The target is riboflavin synthase from Bacteria candidate phyla, possibly a single domain of it.

Target sequence: MFSGIVVEVGKIRKVVRKSLIRLEIVSNLDLTIGDSVSVDGVCLTVVKRTKGYFAVEISQDTANRTTLKKISTGKEVNLEPPLRVGDYLSGHFVSGHVDTTSRIIRKRKIDGEFIYTFSIPKGGVDYLIPMGSITIDGISFTVKEVERNYFSVTVIPQTIKSTTIGNKKVGDLVNIEYDLIARYLKQWTSRS

Starting binder sequence: QSSRSEIKEELLDMFLKQAAKMVKLYKKNGPFGFSDDDDEEEIEDVMKMVEKEFRKFLKAVFQ

A model of the two together, with the target as the first chain:
């Protein structure tokens, strides 16, 4: 379980594609074998830990749902260790189970604020509401505007500086996890 | 020193505080159909369901 507050930007050191995809990720996080870690919002289990890097393995199903399918050596990823008891929750509760991907449609700067606009994946509009929460590449955002086919978020300068989002371009894919609360509410309304 | 049960209850409390804000927001501006006449009772029932689902989630995470 995570908060959508990125702690470190890691770098892909090595990618091995067999029945599973194995990633080696340069990181200073205090992780041990068996720990969960969020990698661009994808909850993965540490299978190797060495000074300077750790390794995770990704099922084909998880890869097919996420941007990690096409990840390559030299790419950067957002990293977050699991929530600990006593931590203040600055974001929202994030499972690390990516629902789908979306694309960056537009990036704008208005009155010192950065506004990023994303496509809404099929069926996703029901999980998005202005002032609600969304996780994008493991980053907790507040939803600004929702239209039928797109939504936007405000990105603060610290998030630009401390995550991969600032280096993403229009047309790039991102991982999407809808808010757990929105999922439960949709379940509620389905009980007729 | 907190036990495993106390840890789960702390996480639940944090989640339910955020969920209460979000349920009100979704009721006001969301796509879900809530009755205007029974707002407080409906919110209370929704929050019971939200708690139940999150307890299941915590159980799976801590196995």
């Amino acid at each position: 379980m995570f908060s959508g507050i990125v702690v470190e930007v890691g770098k892909i050191r090595k990618v091995v594609r067999k029945s599973l995809i194995r990633l080696e990720i340069v990181s200073n996080l205090d992780l041990t074998i068996g720990d969960s870690v969020s990698v661009d919002g994808v909850c993965l289990t540490v299978v190797k830990r060495t000074k300077g890097y750790f390794a995770v393995e990704i099922s084909q199903d998880t890869a097919n749902r996420t941007t990690l399918k096409k990840i390559s050596t030299g790419k950067e990823v957002n990293l977050e260790p699991p929530l600990r008891v006593g931590d203040y929750l600055s974001g929202h509760f994030v499972s690390g189970h990516v629902d789908t991907t979306s694309r960056i449609i537009r990036k704008r700067k208005i009155d010192g604020e950065f506004i990023y606009t994303f496509s809404i994946p099929k069926g996703g509009v029901d999980y998005l509401i202005p002032m609600g929460s969304i996780t994008i590449d493991g980053i907790s955002f507040t939803v600004k505007e929702v239209e039928r086919n797109y939504f936007s978020v405000t990105v603060i300068p610290q998030t630009i500086k401390s995550t991969t989002i600032g280096n993403k371009k229009v047309g790039d894919l991102v991982n999407i996890e809808y808010d757990l609360i929105a999922r439960y509410l949709k379940q509620w309304t389905s009980r007729s | 020193q907190s036990s495993r049960s106390e840890i789960k209850e702390e996480l639940l409390d944090m989640f339910l505080k955020q969920a209460a804000k979000m349920v009100k927001l979704y009721k006001k501006n969301g796509p879900f159909g809530f009755s205007d006449d029974d707002d407080e009772e409906e919110i209370e029932d929704v929050m019971k369901m939200v708690e139940k689902e999150f307890r299941k989630f915590l159980k799976a995470v801590f196995q």

All structures and binding changes here are predictions from a computational model, not experimental observations.

Does mutating the binder from E to S at position 10 make it bind more or less avidly than the starting design, our baseline?

Prediction: About equally avidly. E10, in the binder's first helix, only grazes target V85, and S10 makes no lasting contact. Binder P31 also loses target D126, at no evident cost. The baseline stays.

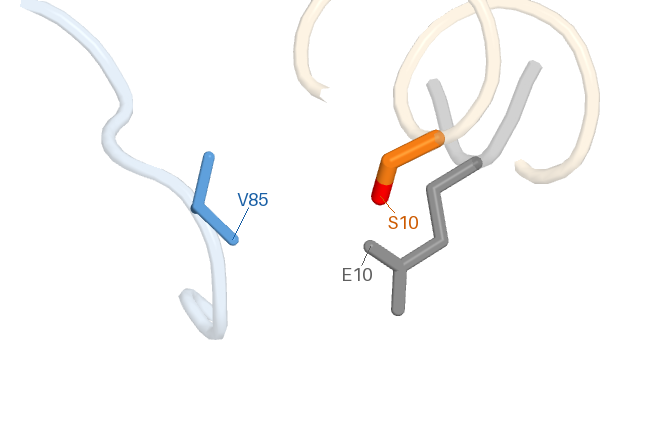
E to S at position 10 beside target V85, with the old side chain gray, the new one orange and target residues blue. Throughout, dashed lines are the polar contacts of just the one model drawn; the text follows the consensus of the predictions, so the two can differ.

With L to E at position 11 and F to L at position 15, is predicted binding stronger or weaker?

Prediction: Weaker, so both are dropped. In the baseline, these first-helix residues rest against target F93, and F15 also meets target L180, I181 and Y184. The variant cannot be placed reliably on the target. A charge and a smaller side chain may both suit this oily surface poorly, but their effects cannot be separated.

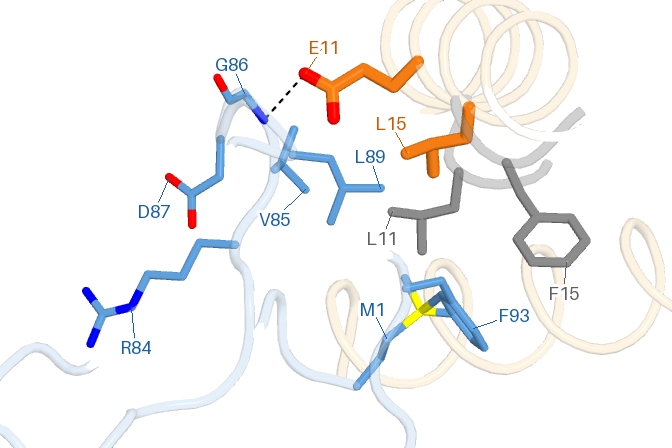
L to E at position 11 and F to L at position 15, with target residues including L89 and F93.

What would you expect from I to R at position 7 together with F to L at position 15?

Prediction: Expect weaker binding, and the baseline stands. Binder I7, in the first helix, makes a nonpolar contact with target V85, while F15 sits in the patch around target F93. Again no dependable bound arrangement emerges. Suspicion falls on L15, shared with the previous round, although it is never tested alone.

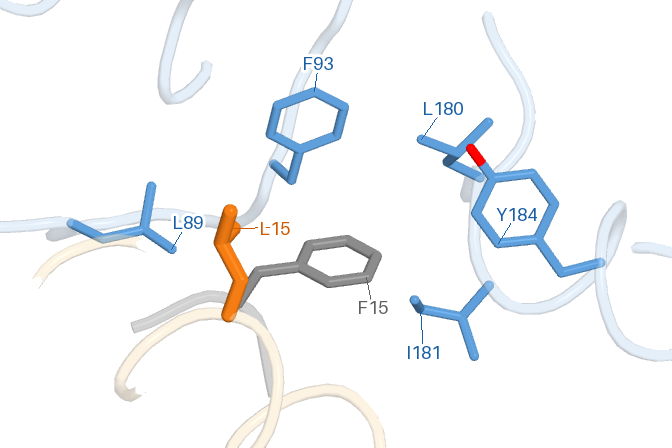
F to L at position 15, with target L89, F93, L180, I181 and Y184.

Do G to T at position 33 and F to R at position 57 make the binder more or less avid?

Prediction: Less avid, and neither is kept. Binder loop position 33 only brushes target T189 either way. In the second helix, F57 lies against target M1 and S95, whereas R57 meets target F93 and L180. Contacts shift elsewhere too, with binder M14 losing F93 and F15 losing L180 and I181. Arginine may disturb this hydrophobic cluster, or the loop may miss glycine's flexibility.

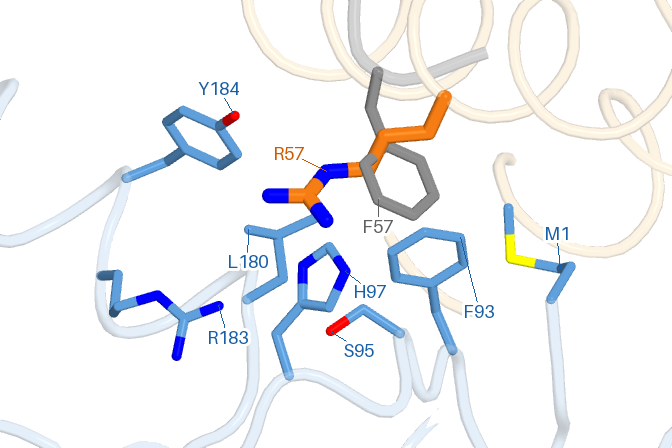
F to R at position 57, with target residues including M1, F93, S95 and L180.

Stronger or weaker: which word fits L to A at position 58?

Prediction: Neither; about equal. Binder L58, in the second helix, skims target M1, and the shorter alanine has no stable contact. That marginal touch apparently contributes little. The baseline is unchanged.

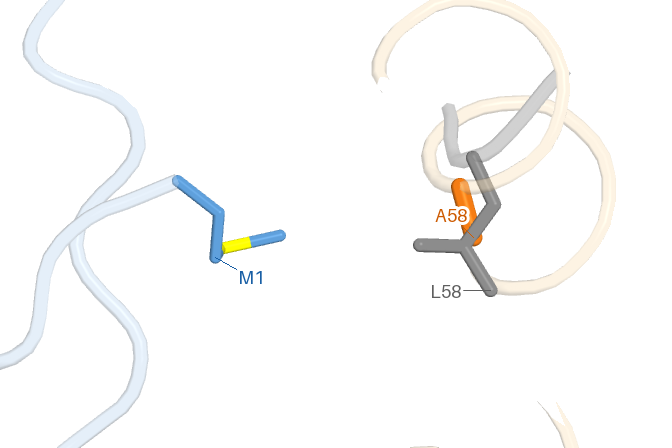
L to A at position 58, near target M1.

What should happen with D to T at position 45?

Prediction: Expect roughly unchanged binding. Binder D45, in the second helix, hardly reaches target W188, while T45 settles against it. Threonine's methyl group is a reasonable partner for the ring, but brings no clear benefit, and the mutation is not retained.

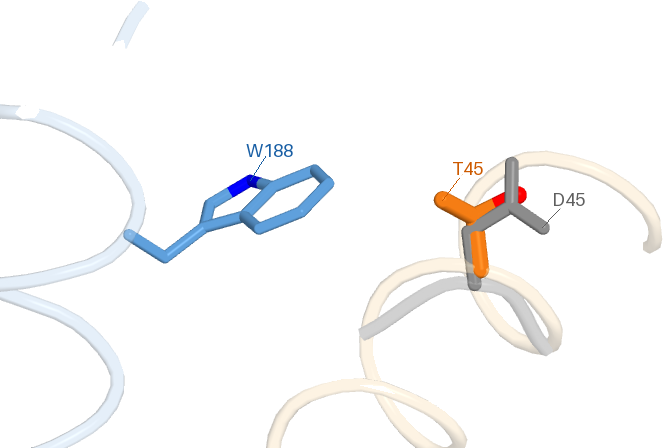
D to T at position 45, next to target W188.

Is a binder with I to Y at position 7 more or less avid than the baseline?

Prediction: Far more avid, making it the new baseline. Binder I7 touches only target V85. Y7 spreads along target L83, R84, V85 and G86, and hydrogen bonds to the backbone of R84 and D87. Binder L11 also gains target L83. Tyrosine probably suits this target loop because it pairs a broad ring with a hydroxyl that can engage exposed backbone.

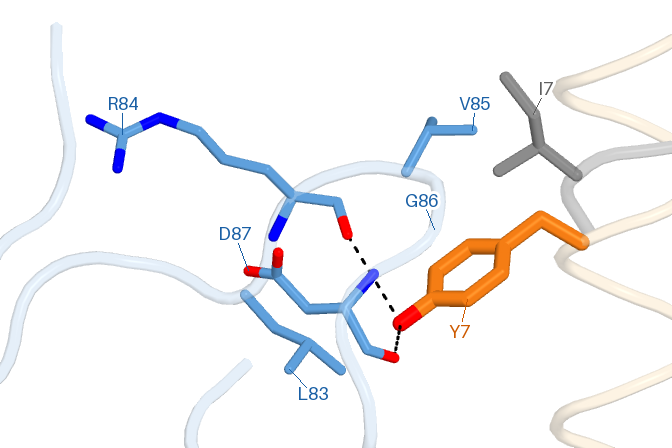
I to Y at position 7, with the target loop from L83 to D87.

Is binding stronger or weaker after V to P at position 50?

Prediction: Much weaker, so V50 stays. Both residues contact target Y184, but binder F15 loses target L180, D45 loses target W188, and E53 loses a hydrogen bond to target Q187. Proline lacks the backbone NH that a helix needs, so it probably distorts the binder's second helix and displaces its neighbors.

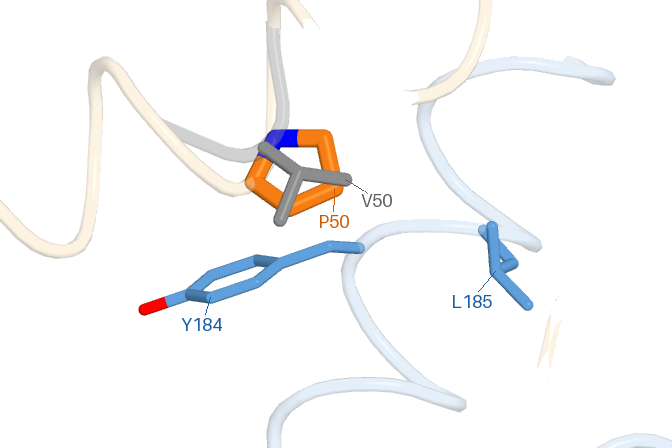
V to P at position 50, with target Y184 and L185.

What would you expect from V to A at position 46 plus M to F at position 49?

Prediction: Expect stronger binding, and both join the baseline. In the second helix, A46 keeps valine's contact with target W188. F49 keeps methionine's partners, target Y184 and W188, and adds target Q187 and R191. Binder E42 now touches W188, and D45 trades its packing there for a hydrogen bond. The ring may cover this target helix better while alanine makes room, but neither mutation can be credited alone.

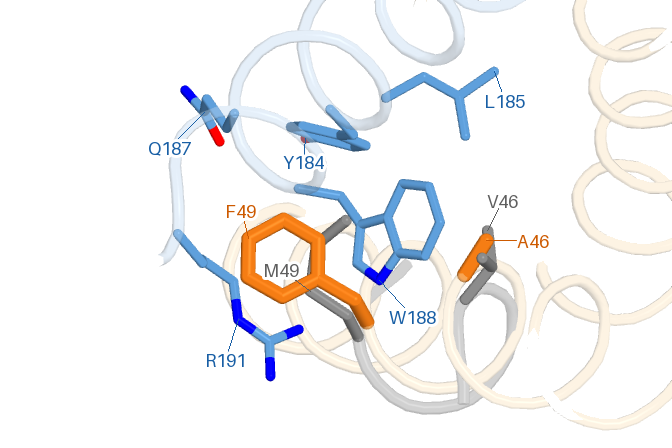
V to A at position 46 and M to F at position 49, with target Y184, L185, Q187, W188 and R191.

Does F to Y at position 54 give more or less avid binding?

Prediction: Less avid, so F54 remains. Either ring, in the binder's second helix, lies against target F93 and Y184, and binder L11 even gains target M1. The contacts do not explain the decline. Possibly the added hydroxyl sits in nonpolar surroundings without a hydrogen-bond partner.

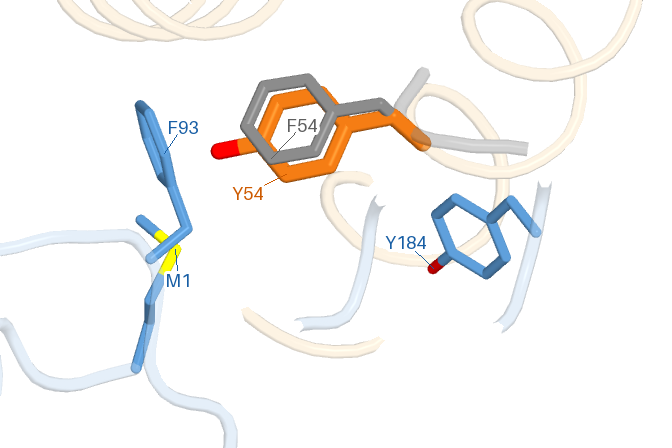
F to Y at position 54, with target M1, F93 and Y184.

Would you call binding stronger or weaker with V to I at position 23?

Prediction: Neither; about equal. Both branched side chains reach target L185 from the binder's first helix, and isoleucine's extra carbon finds no new partner. The baseline keeps V23.

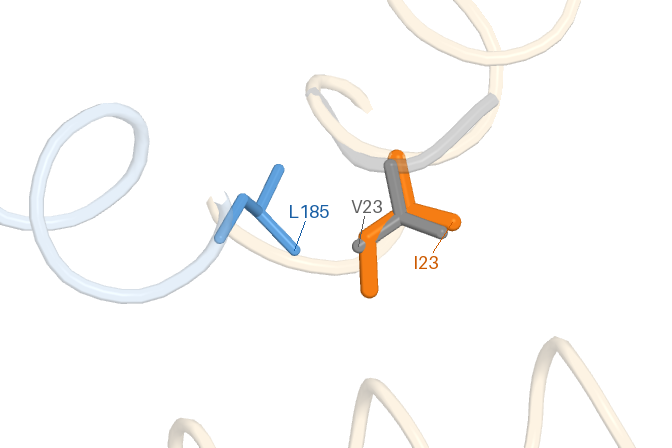
V to I at position 23, beside target L185.

What is likely to follow from F to K at position 32 and E to K at position 53?

Prediction: Expect little change in binding, and the baseline holds. Binder loop residue F32 touches target D126, L185, K186 and T189, while K32 has no persistent partner. In the second helix, K53 retains glutamate's contact with target Y184 and hydrogen bonds to target Q187. Either F32 matters less than its contacts suggest, or gains such as this bond offset its loss.

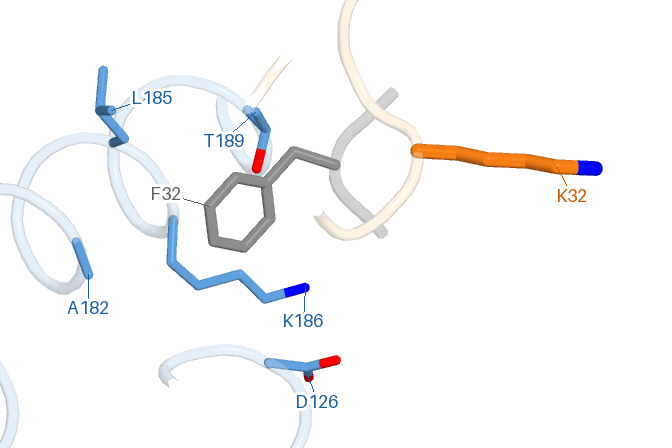
F to K at position 32, with target D126, A182, L185, K186 and T189.

With E to S at position 53 and L to F at position 58, is the binder more or less avid?

Prediction: About equally avid, so neither is adopted. Binder S53 still meets target Y184, and F58 contacts target M1 more fully than leucine does. However, binder V61 loses M1 and F54 loses Y184, so the contacts may simply be redistributed.

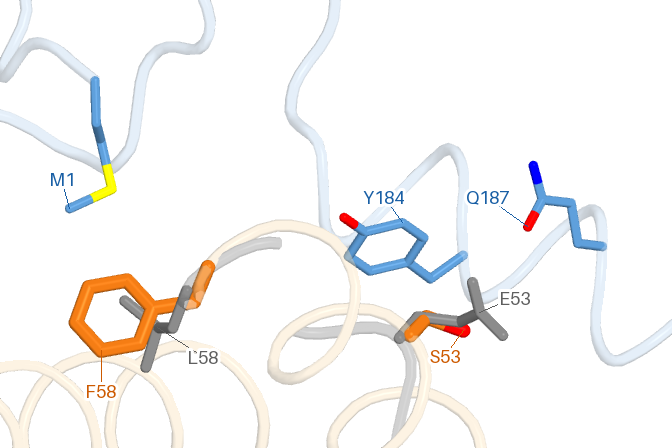
E to S at position 53 and L to F at position 58, with target M1, Y184 and Q187.

Which describes binding after P to M at position 31, stronger or weaker?

Prediction: Stronger, and M31 enters the baseline. In the binder's loop, P31 touches target D126, whereas M31 lies against target I129. Binder N29 gains I129 too, and Q18 moves from target F93 to I181, although Y26 loses a hydrogen bond to the backbone of target Y127. A flexible, nonpolar side chain meeting isoleucine plausibly outweighs that loss, and removing proline may also let the loop adjust.

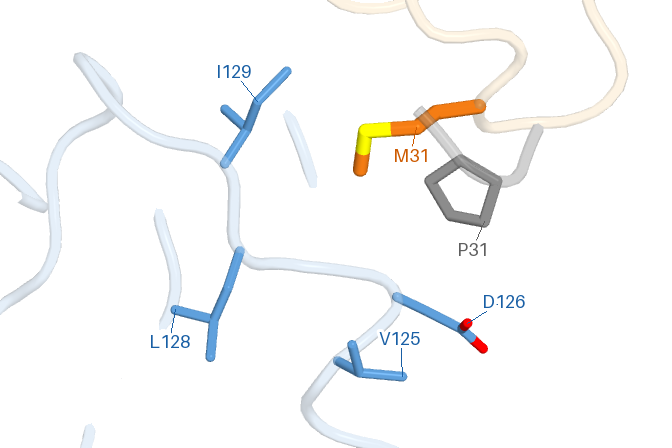
P to M at position 31, with target V125, D126, L128 and I129.

What would you expect from F to T at position 15?

Prediction: Expect much weaker binding, so F15 is kept. Its ring contacts target F93, I181 and Y184, while T15 only grazes target L89, F93 and I181. Binder Y7 and L11 lose target L83, and M14 loses F93. Small, polar threonine probably leaves this hydrophobic patch unfilled. The decline in both rounds containing L15 is also consistent with a need for the large ring.

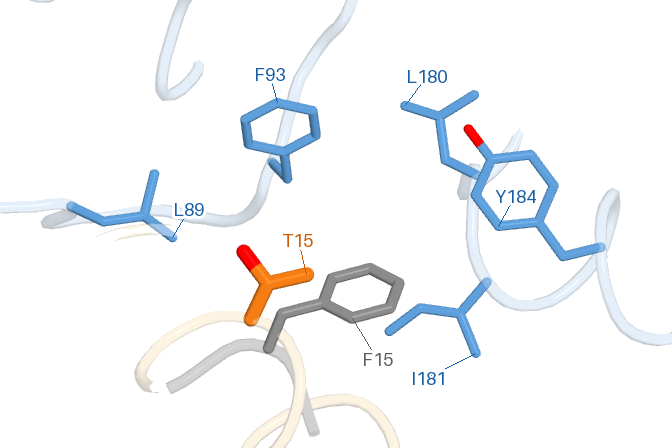
F to T at position 15, with target L89, F93, L180, I181 and Y184.

The best design overall carries I to Y at position 7, P to M at position 31, V to A at position 46 and M to F at position 49. It is predicted to bind far more strongly than the start, with a confidently modelled interface.

Final binder sequence: QSSRSEYKEELLDMFLKQAAKMVKLYKKNGMFGFSDDDDEEEIEDAMKFVEKEFRKFLKAVFQ

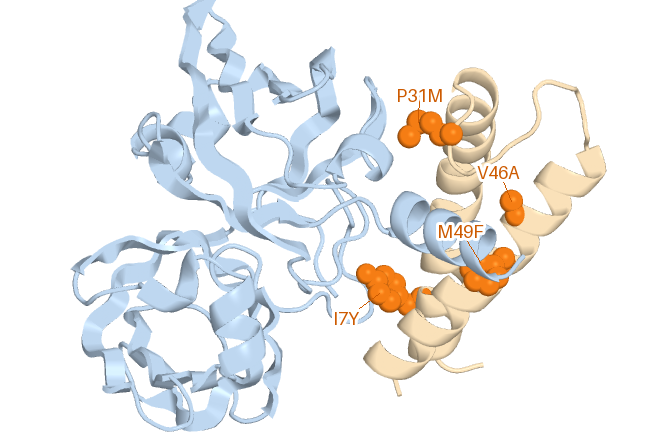
The final complex, with the target pale blue, the binder pale orange and the side chains that differ from the start as orange spheres.

Against this target, the predictions favor a largely hydrophobic binding face. Binder F15 and F54, supported by L11 and M14, cover the patch around target F93, I181 and Y184. Position 7 favors tyrosine, whose hydroxyl can find the backbone of the target's L83 to D87 loop, and position 31 favors methionine against target I129. Near target W188, a large ring at binder position 49 paired with a small residue at 46 does well. The substitutions tried at binder positions 10, 23, 45, 53 and 58 make little net difference.

The predictions argue against shrinking F15, adding a hydroxyl at position 54 or placing proline within the second helix. They also suggest caution with charges at binder positions 7, 11 and 57, although each was tried only alongside another mutation.